# Nanobody variants against the bacterial flagellar protein FliT

Target, FliT: MDSTALLADDTFQQCDELLEQMNAMLRSARLGDWPAVLGGQASYIEKMQQLRMPRGGNAETRKALEQRLRTLTTLESELTVQLKARQSQLQEVLGDVGTRRKLARSYGQGNYGQGSYGQNS

Starting nanobody, numbered sequentially along its chain: QVQLQESGGGLVQPGGSLRLSCAASGFDFDWARMSWVRQAPGKGLEVVSDISDFLDEIYYADSVRGRFTISRDNAKNTLYLQMNSLKPEDTAVYYCAKPLGLTFGLGELYRGPGTQVTVSS

Modelled complex:
């Protein structure tokens, strides 16, 4: 089996696992199962660190992987909205107790001001 | 283990130029979204610019558009920020940053110790 083709298949599998994990976390967030969300987030970050992009491949393979990464980015943004809303809810209920401080203070880091994206071509 | 190390800061006069560099290791640099963030005295973190070659995206904050240029050299695992037409309000500690996921919303970002840029007469 071609090593390049095997690496591409592995990357698609990794992306599908990340998508499944993110969708599971979003479902858990909608159900209010925050322990499951937090456990899923740790697993997602660990899997993300192991993600390796193939060095070769054709334009179709690159486009397919780009689409998966864009979907993941959208889902991450959706989860971030839910986590920030939960952070506000917990702070209101728990007052100044820092039981969830590390998690709550981390969400939404990197304040984007007024700006825009452009194509990198 | 993600490691980021910035260099190239210093003291310059208004209108001057600096080029920041960031050496990266411990992850697959080629697919990663990389950012420059800054923290001015007494302020929070501001995303100055970021770049994803794989998604063909470049972001600039409006305050630096046209003056700053982000780039990367994937063969050297190095991120750059060319800063031209520097103004006193650009004075800050500049950090090279990588998100935990594909976005900065899911947690603390990986960043280096930072490099000081001071723009003063």
């Amino acid at each position: 089996m071609d090593s390049t083709a095997l690496l591409a298949d592995d990357t698609f599998q990794q992306c599908d696992e990340l998508l499944e994990q993110m969708n599971a976390m979003l479902r858990s967030a909608r159900l209010g199962d925050w322990p499951a969300v937090l456990g899923g987030q740790a697993s997602y970050i660990e899997k993300m660190q192991q993600l390796r992009m193939p060095r070769g491949g054709n334009a179709e393979t690159r486009k397919a992987l780009e689409q998966r990464l864009r979907t993941l980015t959208t889902l991450e943004s959706e989860l971030t909205v839910q986590l920030k809303a939960r952070q506000s809810q917990l702070q209101e209920v728990l007052g100044d107790v820092g039981t969830r401080r590390k998690l709550a203070r981390s969400y939404g880091q990197g304040n984007y001001g007024q700006g825009s994206y452009g194509q990198n071509s | 283990q993600v490691q980021l190390q910035e260099s190239g800061g210093g003291l310059v006069q208004p209108g001057g130029s600096l080029r920041l560099s960031c050496a990266a290791s411990g992850f697959d640099f080629d697919w990663a979204r990389m950012s420059w963030v800054r923290q001015a005295p007494g302020k929070g973190l501001e995303v100055v610019s970021d770049i994803s070659d794989f998604l063909d995206e470049i972001y600039y904050a409006d305050s630096v558009r046209g003056r700053f240029t982000i780039s990367r050299d994937n063969a050297k695992n190095t991120l750059y920020l060319q800063m031209n037409s520097l103004k006193p309000e650009d004075t800050a500690v500049y950090y090279c940053a990588k998100p935990l996921g594909l976005t900065f919303g899911l947690g603390e970002l990986y960043r280096g110790p930072g490099t000081q840029v001071t723009v003063s007469s």

All structures and binding changes described here are computed predictions, not laboratory observations.

## CDR2 and the far end of CDR3

Q: Would the binder be predicted to bind better or worse after I58Y?

A: Neither, it should be similar. In CDR2, I58 rests against target N120 and shares a backbone hydrogen bond with target G118. Tyrosine keeps no lasting contact, which suggests that these interactions contribute little. The starting design remains the reference, the best design so far, on which each step builds.

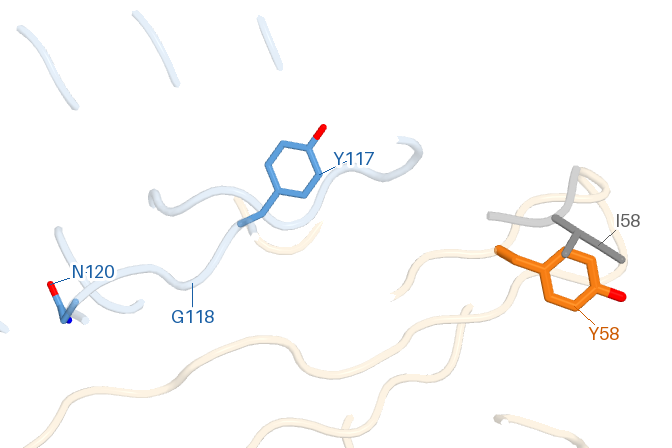
I58Y beside target Y117, G118 and N120, with the old side chain gray, the new one orange and target residues blue. Throughout, dashed lines are the polar contacts of just the one model drawn; the text goes by what most predictions agree on, which may be fewer bonds.

Q: Does predicted binding get worse or better with the G107A, E108R variant?

A: Worse, most likely. In CDR3, G107 only grazes target S106, Y107 and Q109, and E108 grazes S106. The variant cannot be placed reliably on FliT, so its contacts offer no explanation, and neither mutation can be singled out. Both are dropped.

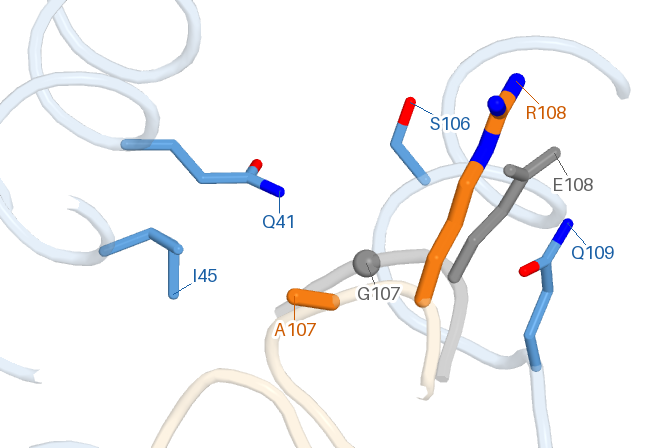
G107A and E108R with target Q41, I45, S106 and Q109.

Q: Rate F54G for predicted binding: helps, hurts, or neutral?

A: Hurts, badly. In CDR2, F54 lies against target M53, R62, L65, E66 and L69, and its backbone hydrogen-bonds to R62. With glycine, no dependable binding arrangement emerges. A large side chain is probably needed to cover this mostly helical surface, and F54 stays.

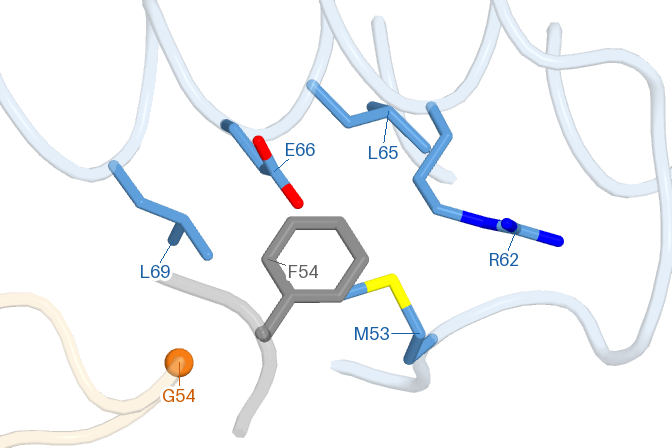
F54G with target M53, R62, L65, E66 and L69.

Q: Would the binder be expected to bind better or worse after L55Y?

A: Far worse, apparently. Binder L55 sits against target E66, L69 and R70, with a backbone hydrogen bond to R70. The tyrosine variant has no trustworthy placement, perhaps because a long, rigid ring fits poorly against this helix. Leucine is retained.

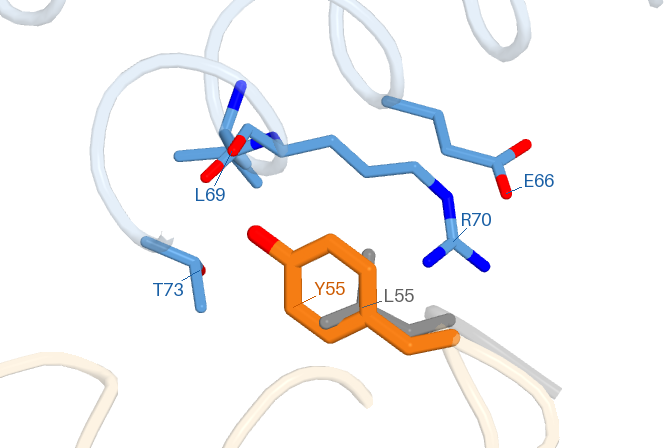
L55Y with target E66, L69, R70 and T73.

Q: Can you tell whether predicted binding gets worse or better with Y110N?

A: Most likely neither. Y110, in CDR3, hydrogen-bonds to target Q49, while the shorter asparagine makes no consistent contact. That bond seems dispensable, possibly because water can satisfy both partners. The reference is unchanged.

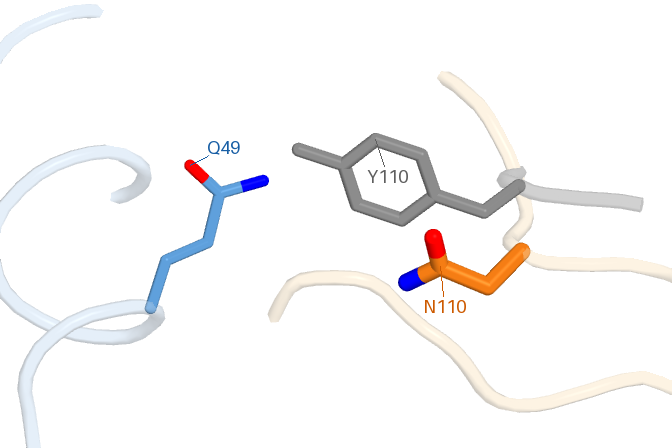
Y110N with target Q49.

Q: Rate E108G for predicted binding: helps, hurts, or neutral?

A: Helps, greatly. Binder E108 only brushes target S106, and glycine has no stable contact. None is gained elsewhere, and CDR2 loses some with target R62 and E66, so the contacts do not explain the gain. Glycine may ease the CDR3 loop into its bound shape or remove an unfavorable charge. The E108G variant becomes the reference.

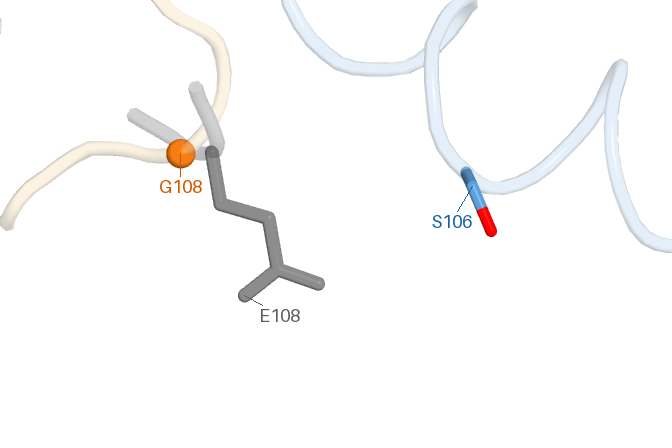
E108G with target S106.

## CDR1, CDR2 and the middle of CDR3

Q: Would the binder be predicted to bind better or worse after D30G?

A: Neither, it should be similar. In CDR1, D30 forms a salt bridge with target R55, which glycine gives up. Meanwhile, binder D28, W31 and F54 gain contact with target R52, L51 and R62, respectively. Either these compensate or the bridge is worth little. The mutation is not kept.

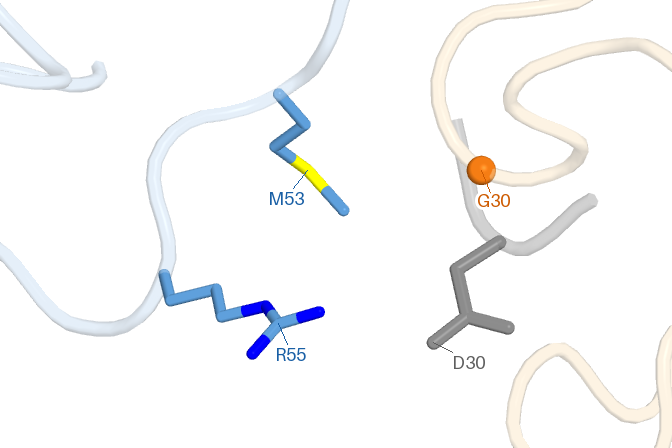
D30G with target M53 and R55.

Q: Does modelled binding get worse or better with the F54Q, G105Y variant?

A: Much worse, most likely. In the reference, F54 covers target L65, E66 and L69, and the backbone of G105 in CDR3 hydrogen-bonds to target T80. The variant finds no convincing position on FliT. Glutamine may be too polar for the leucines, or tyrosine too bulky near T80, but this step cannot separate the two. Neither is carried forward.

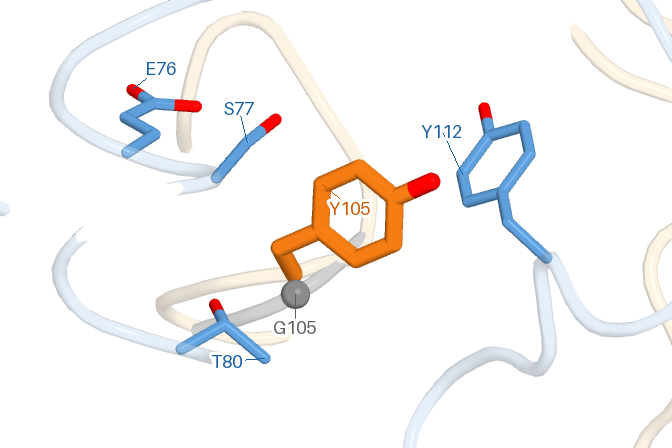
G105Y with target E76, S77, T80 and Y112.

Q: Rate I51L with T103V for predicted binding: helps, hurts, or neutral?

A: Hurts, severely. Position 51 in CDR2 has no persistent target contact with either side chain. T103 in CDR3 hydrogen-bonds to target E76 through both backbone and side chain. Valine keeps the backbone bond and touches target T73 and E76, but it has no hydroxyl to offer. Binder L106 also loses its backbone bond to target Q41. The missing hydroxyl is a plausible cause, although an indirect effect of I51L cannot be excluded. The pair is set aside.

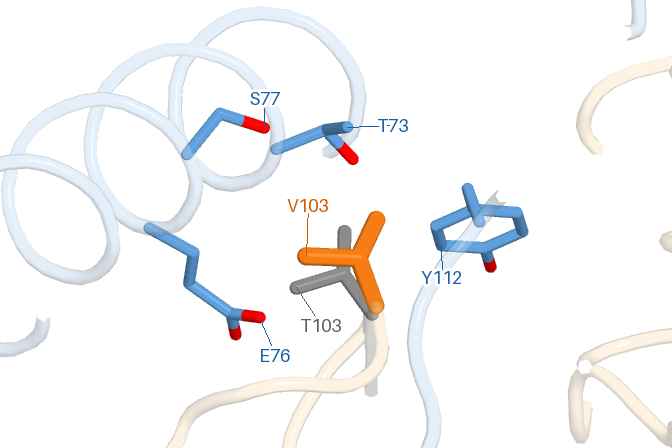
T103V with target T73, E76, S77 and Y112.

Q: Would the binder be expected to bind better or worse after F54W?

A: Neither, it should be about the same. Tryptophan still lies against target E66 and L69, though it loses phenylalanine's contact with L65. Taken with F54G, this suggests that the site needs a broad nonpolar face, which either ring can supply. The reference keeps F54.

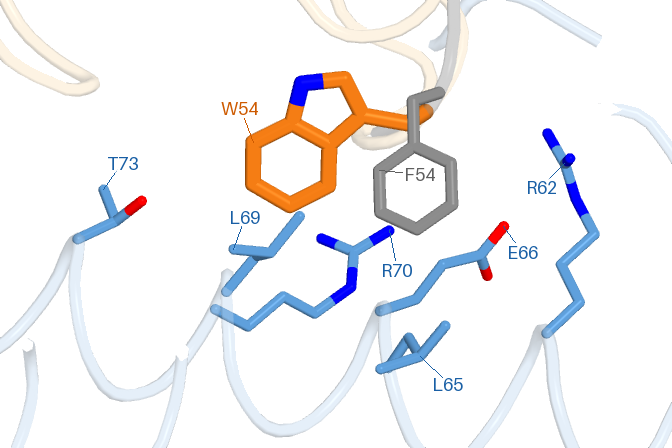
F54W with target R62, L65, E66, L69, R70 and T73.

Q: Can you tell whether predicted binding gets worse or better with T103H?

A: Far worse, most likely. Histidine retains the backbone bond to target E76, touches target T73 and Y112, and hydrogen-bonds to target Y117. Threonine's side-chain bond to E76 is gone, however, and the new contacts apparently cannot replace it. T103 stays.

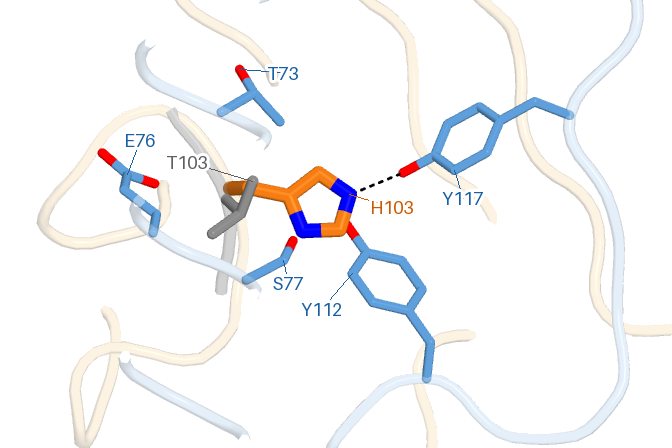
T103H with target T73, E76, S77, Y112 and Y117.

Q: Rate D50G for predicted binding: helps, hurts, or neutral?

A: Hurts, by a wide margin. At the start of CDR2, D50 touches target Y112 and hydrogen-bonds to it. With glycine, the binder's placement becomes uncertain. A carboxylate is a good partner for a tyrosine hydroxyl, so losing that pairing may be the cause, though D50 could also support the binder's own shape. The mutation is discarded.

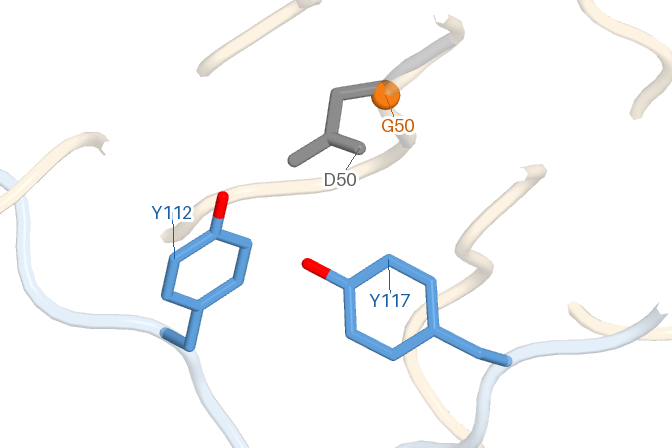
D50G, with the variant laid onto the earlier design's pose, beside target Y112 and Y117.

Q: Would the binder be predicted to bind better or worse after T103V alone?

A: Far worse, apparently. Valine again touches target T73 and E76 and keeps only the backbone bond to E76. The salt bridge from binder D30 to target R55 also disappears, but D30G suggests that this matters little. Valine closely matches threonine in shape, with a methyl in place of the hydroxyl, so this step points to the hydroxyl's bond with E76. It also shows that a large predicted loss does not require I51L. The reference stands.

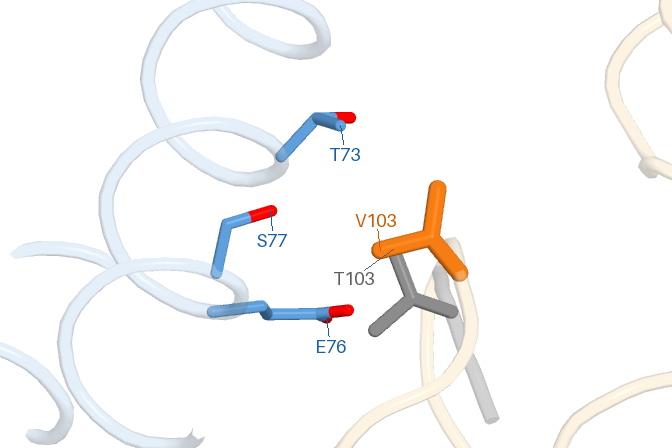
T103V with target T73, E76 and S77.

## The loops along the FliT helices

Q: Does predicted binding get worse or better with the F104L, L106F variant?

A: Better, most likely. In CDR3, position 104 touches target Y112 with either side chain. L106 meets target Y44 and E76 and makes a backbone hydrogen bond to Q41. F106 loses that bond but nestles among target M22, Q41, Y44, I45, E76, L79 and Y107. Fuller occupation of this largely nonpolar pocket is a reasonable explanation, although neither mutation is tested alone. Both join E108G in the reference.

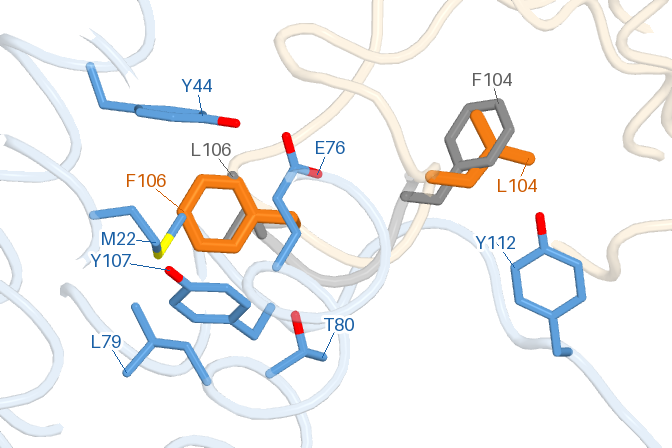
L106F and F104L with target M22, Y44, E76, L79, T80, Y107 and Y112.

Q: Rate R33P for predicted binding: helps, hurts, or neutral?

A: Helps. In CDR1, R33 only skims target T73, Y112 and Y117, and proline has no regular contact. The changes appear nearby, where binder W31 gains target R62 and E66. Binder F54 draws away from target R62 and L65 and replaces binder L55 as a backbone hydrogen-bond partner of target R70. Proline may stiffen CDR1 in a useful shape, or removing a bulky charged group may let the loops settle. R33P is added to the reference.

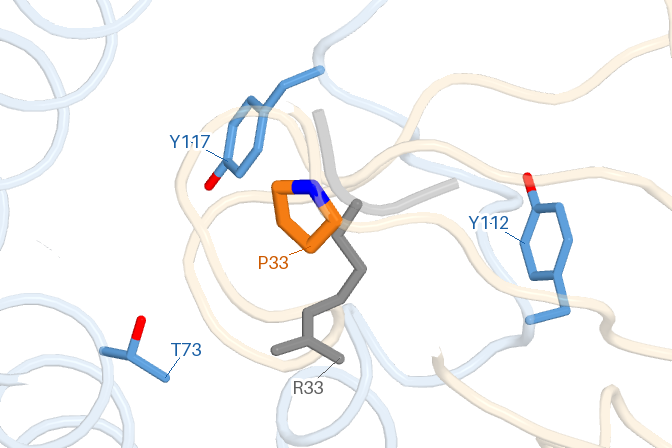
R33P with target T73, Y112 and Y117.

Q: Would the binder be expected to bind better or worse after F106A?

A: Much worse, apparently. Binder F106 now contacts target M22, M25, Q41, Y44, I45, E76 and L79, whereas alanine reaches only E76. Binder W31 also loses target R62, L65 and E66. The result supports the value of filling this pocket, though it does not reveal what F104L contributes. F106 is retained.

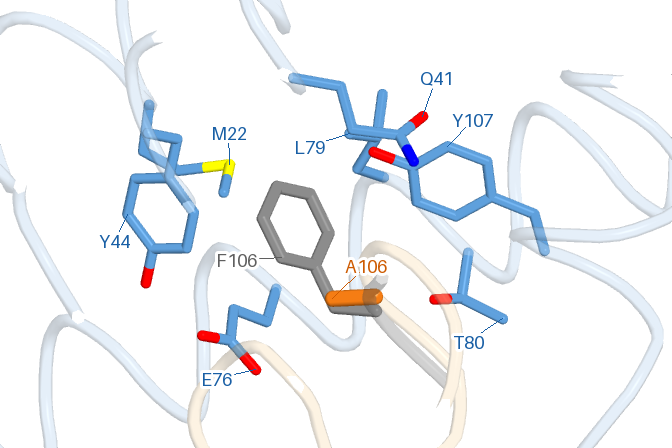
F106A with target M22, Q41, Y44, E76, L79, T80 and Y107.

Q: Can you tell whether computed binding gets worse or better with D53I?

A: Most likely neither. In CDR2, D53 makes only glancing contact with target E66, while isoleucine leans on target L69. Binder D50 gains a hydrogen bond to target Y117 and binder E57 a salt bridge with target R70, but F54 loses its backbone bond to R70. The exchange seems to bring no net benefit, and D53 stays.

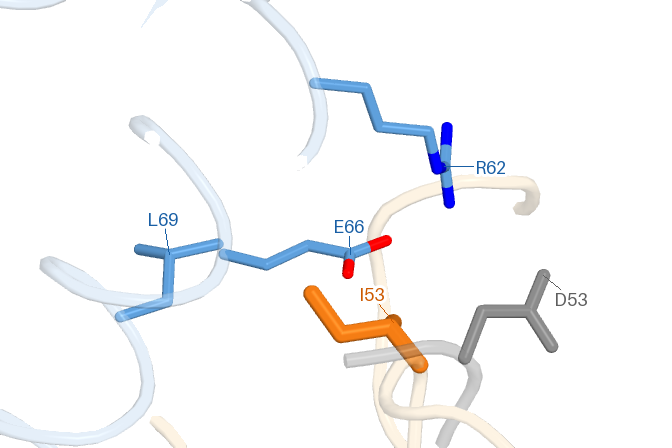
D53I with target R62, E66 and L69.

## The whole interface

The best design carries R33P, F104L, L106F and E108G. It is predicted to bind far better than the start, and its interface is modelled with confidence.

Final nanobody: QVQLQESGGGLVQPGGSLRLSCAASGFDFDWAPMSWVRQAPGKGLEVVSDISDFLDEIYYADSVRGRFTISRDNAKNTLYLQMNSLKPEDTAVYYCAKPLGLTLGFGGLYRGPGTQVTVSS

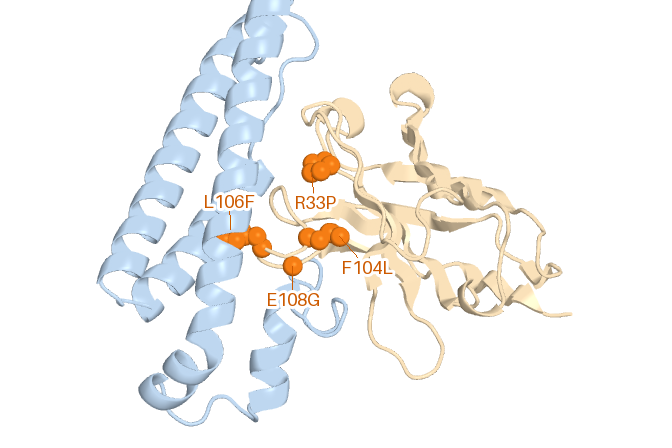
The final complex, with FliT pale blue, the binder pale orange and side chains that differ from the start as orange spheres.

The predictions favor a binder anchored by CDR3. Position 106 needs a large nonpolar side chain, phenylalanine in the best design, for the pocket lined by target M22, M25, Y44, I45 and L79. Position 103 favors threonine, whose hydroxyl and backbone both bond to target E76. Binder L100 and L102, which are never varied, add nonpolar contact alongside.

On the target helix from R62 to R70, the predictions favor an aromatic residue at binder position 54, either phenylalanine or tryptophan, with binder W31 covering the same stretch. They also favor keeping binder D50 and L55, although neither is among the final design's main contacts. Glycine at 108 and proline at 33 are preferred without steady contacts of their own, perhaps through loop shape. Binder positions 30, 53, 58 and 110 tolerate the substitutions tried.

The changes to avoid, according to the predictions, are shrinking binder residues 54 or 106 to very small side chains, replacing T103 with valine or histidine, placing tyrosine at 55 and removing the D50 side chain. The pairs G107A with E108R and F54Q with G105Y are also disfavored.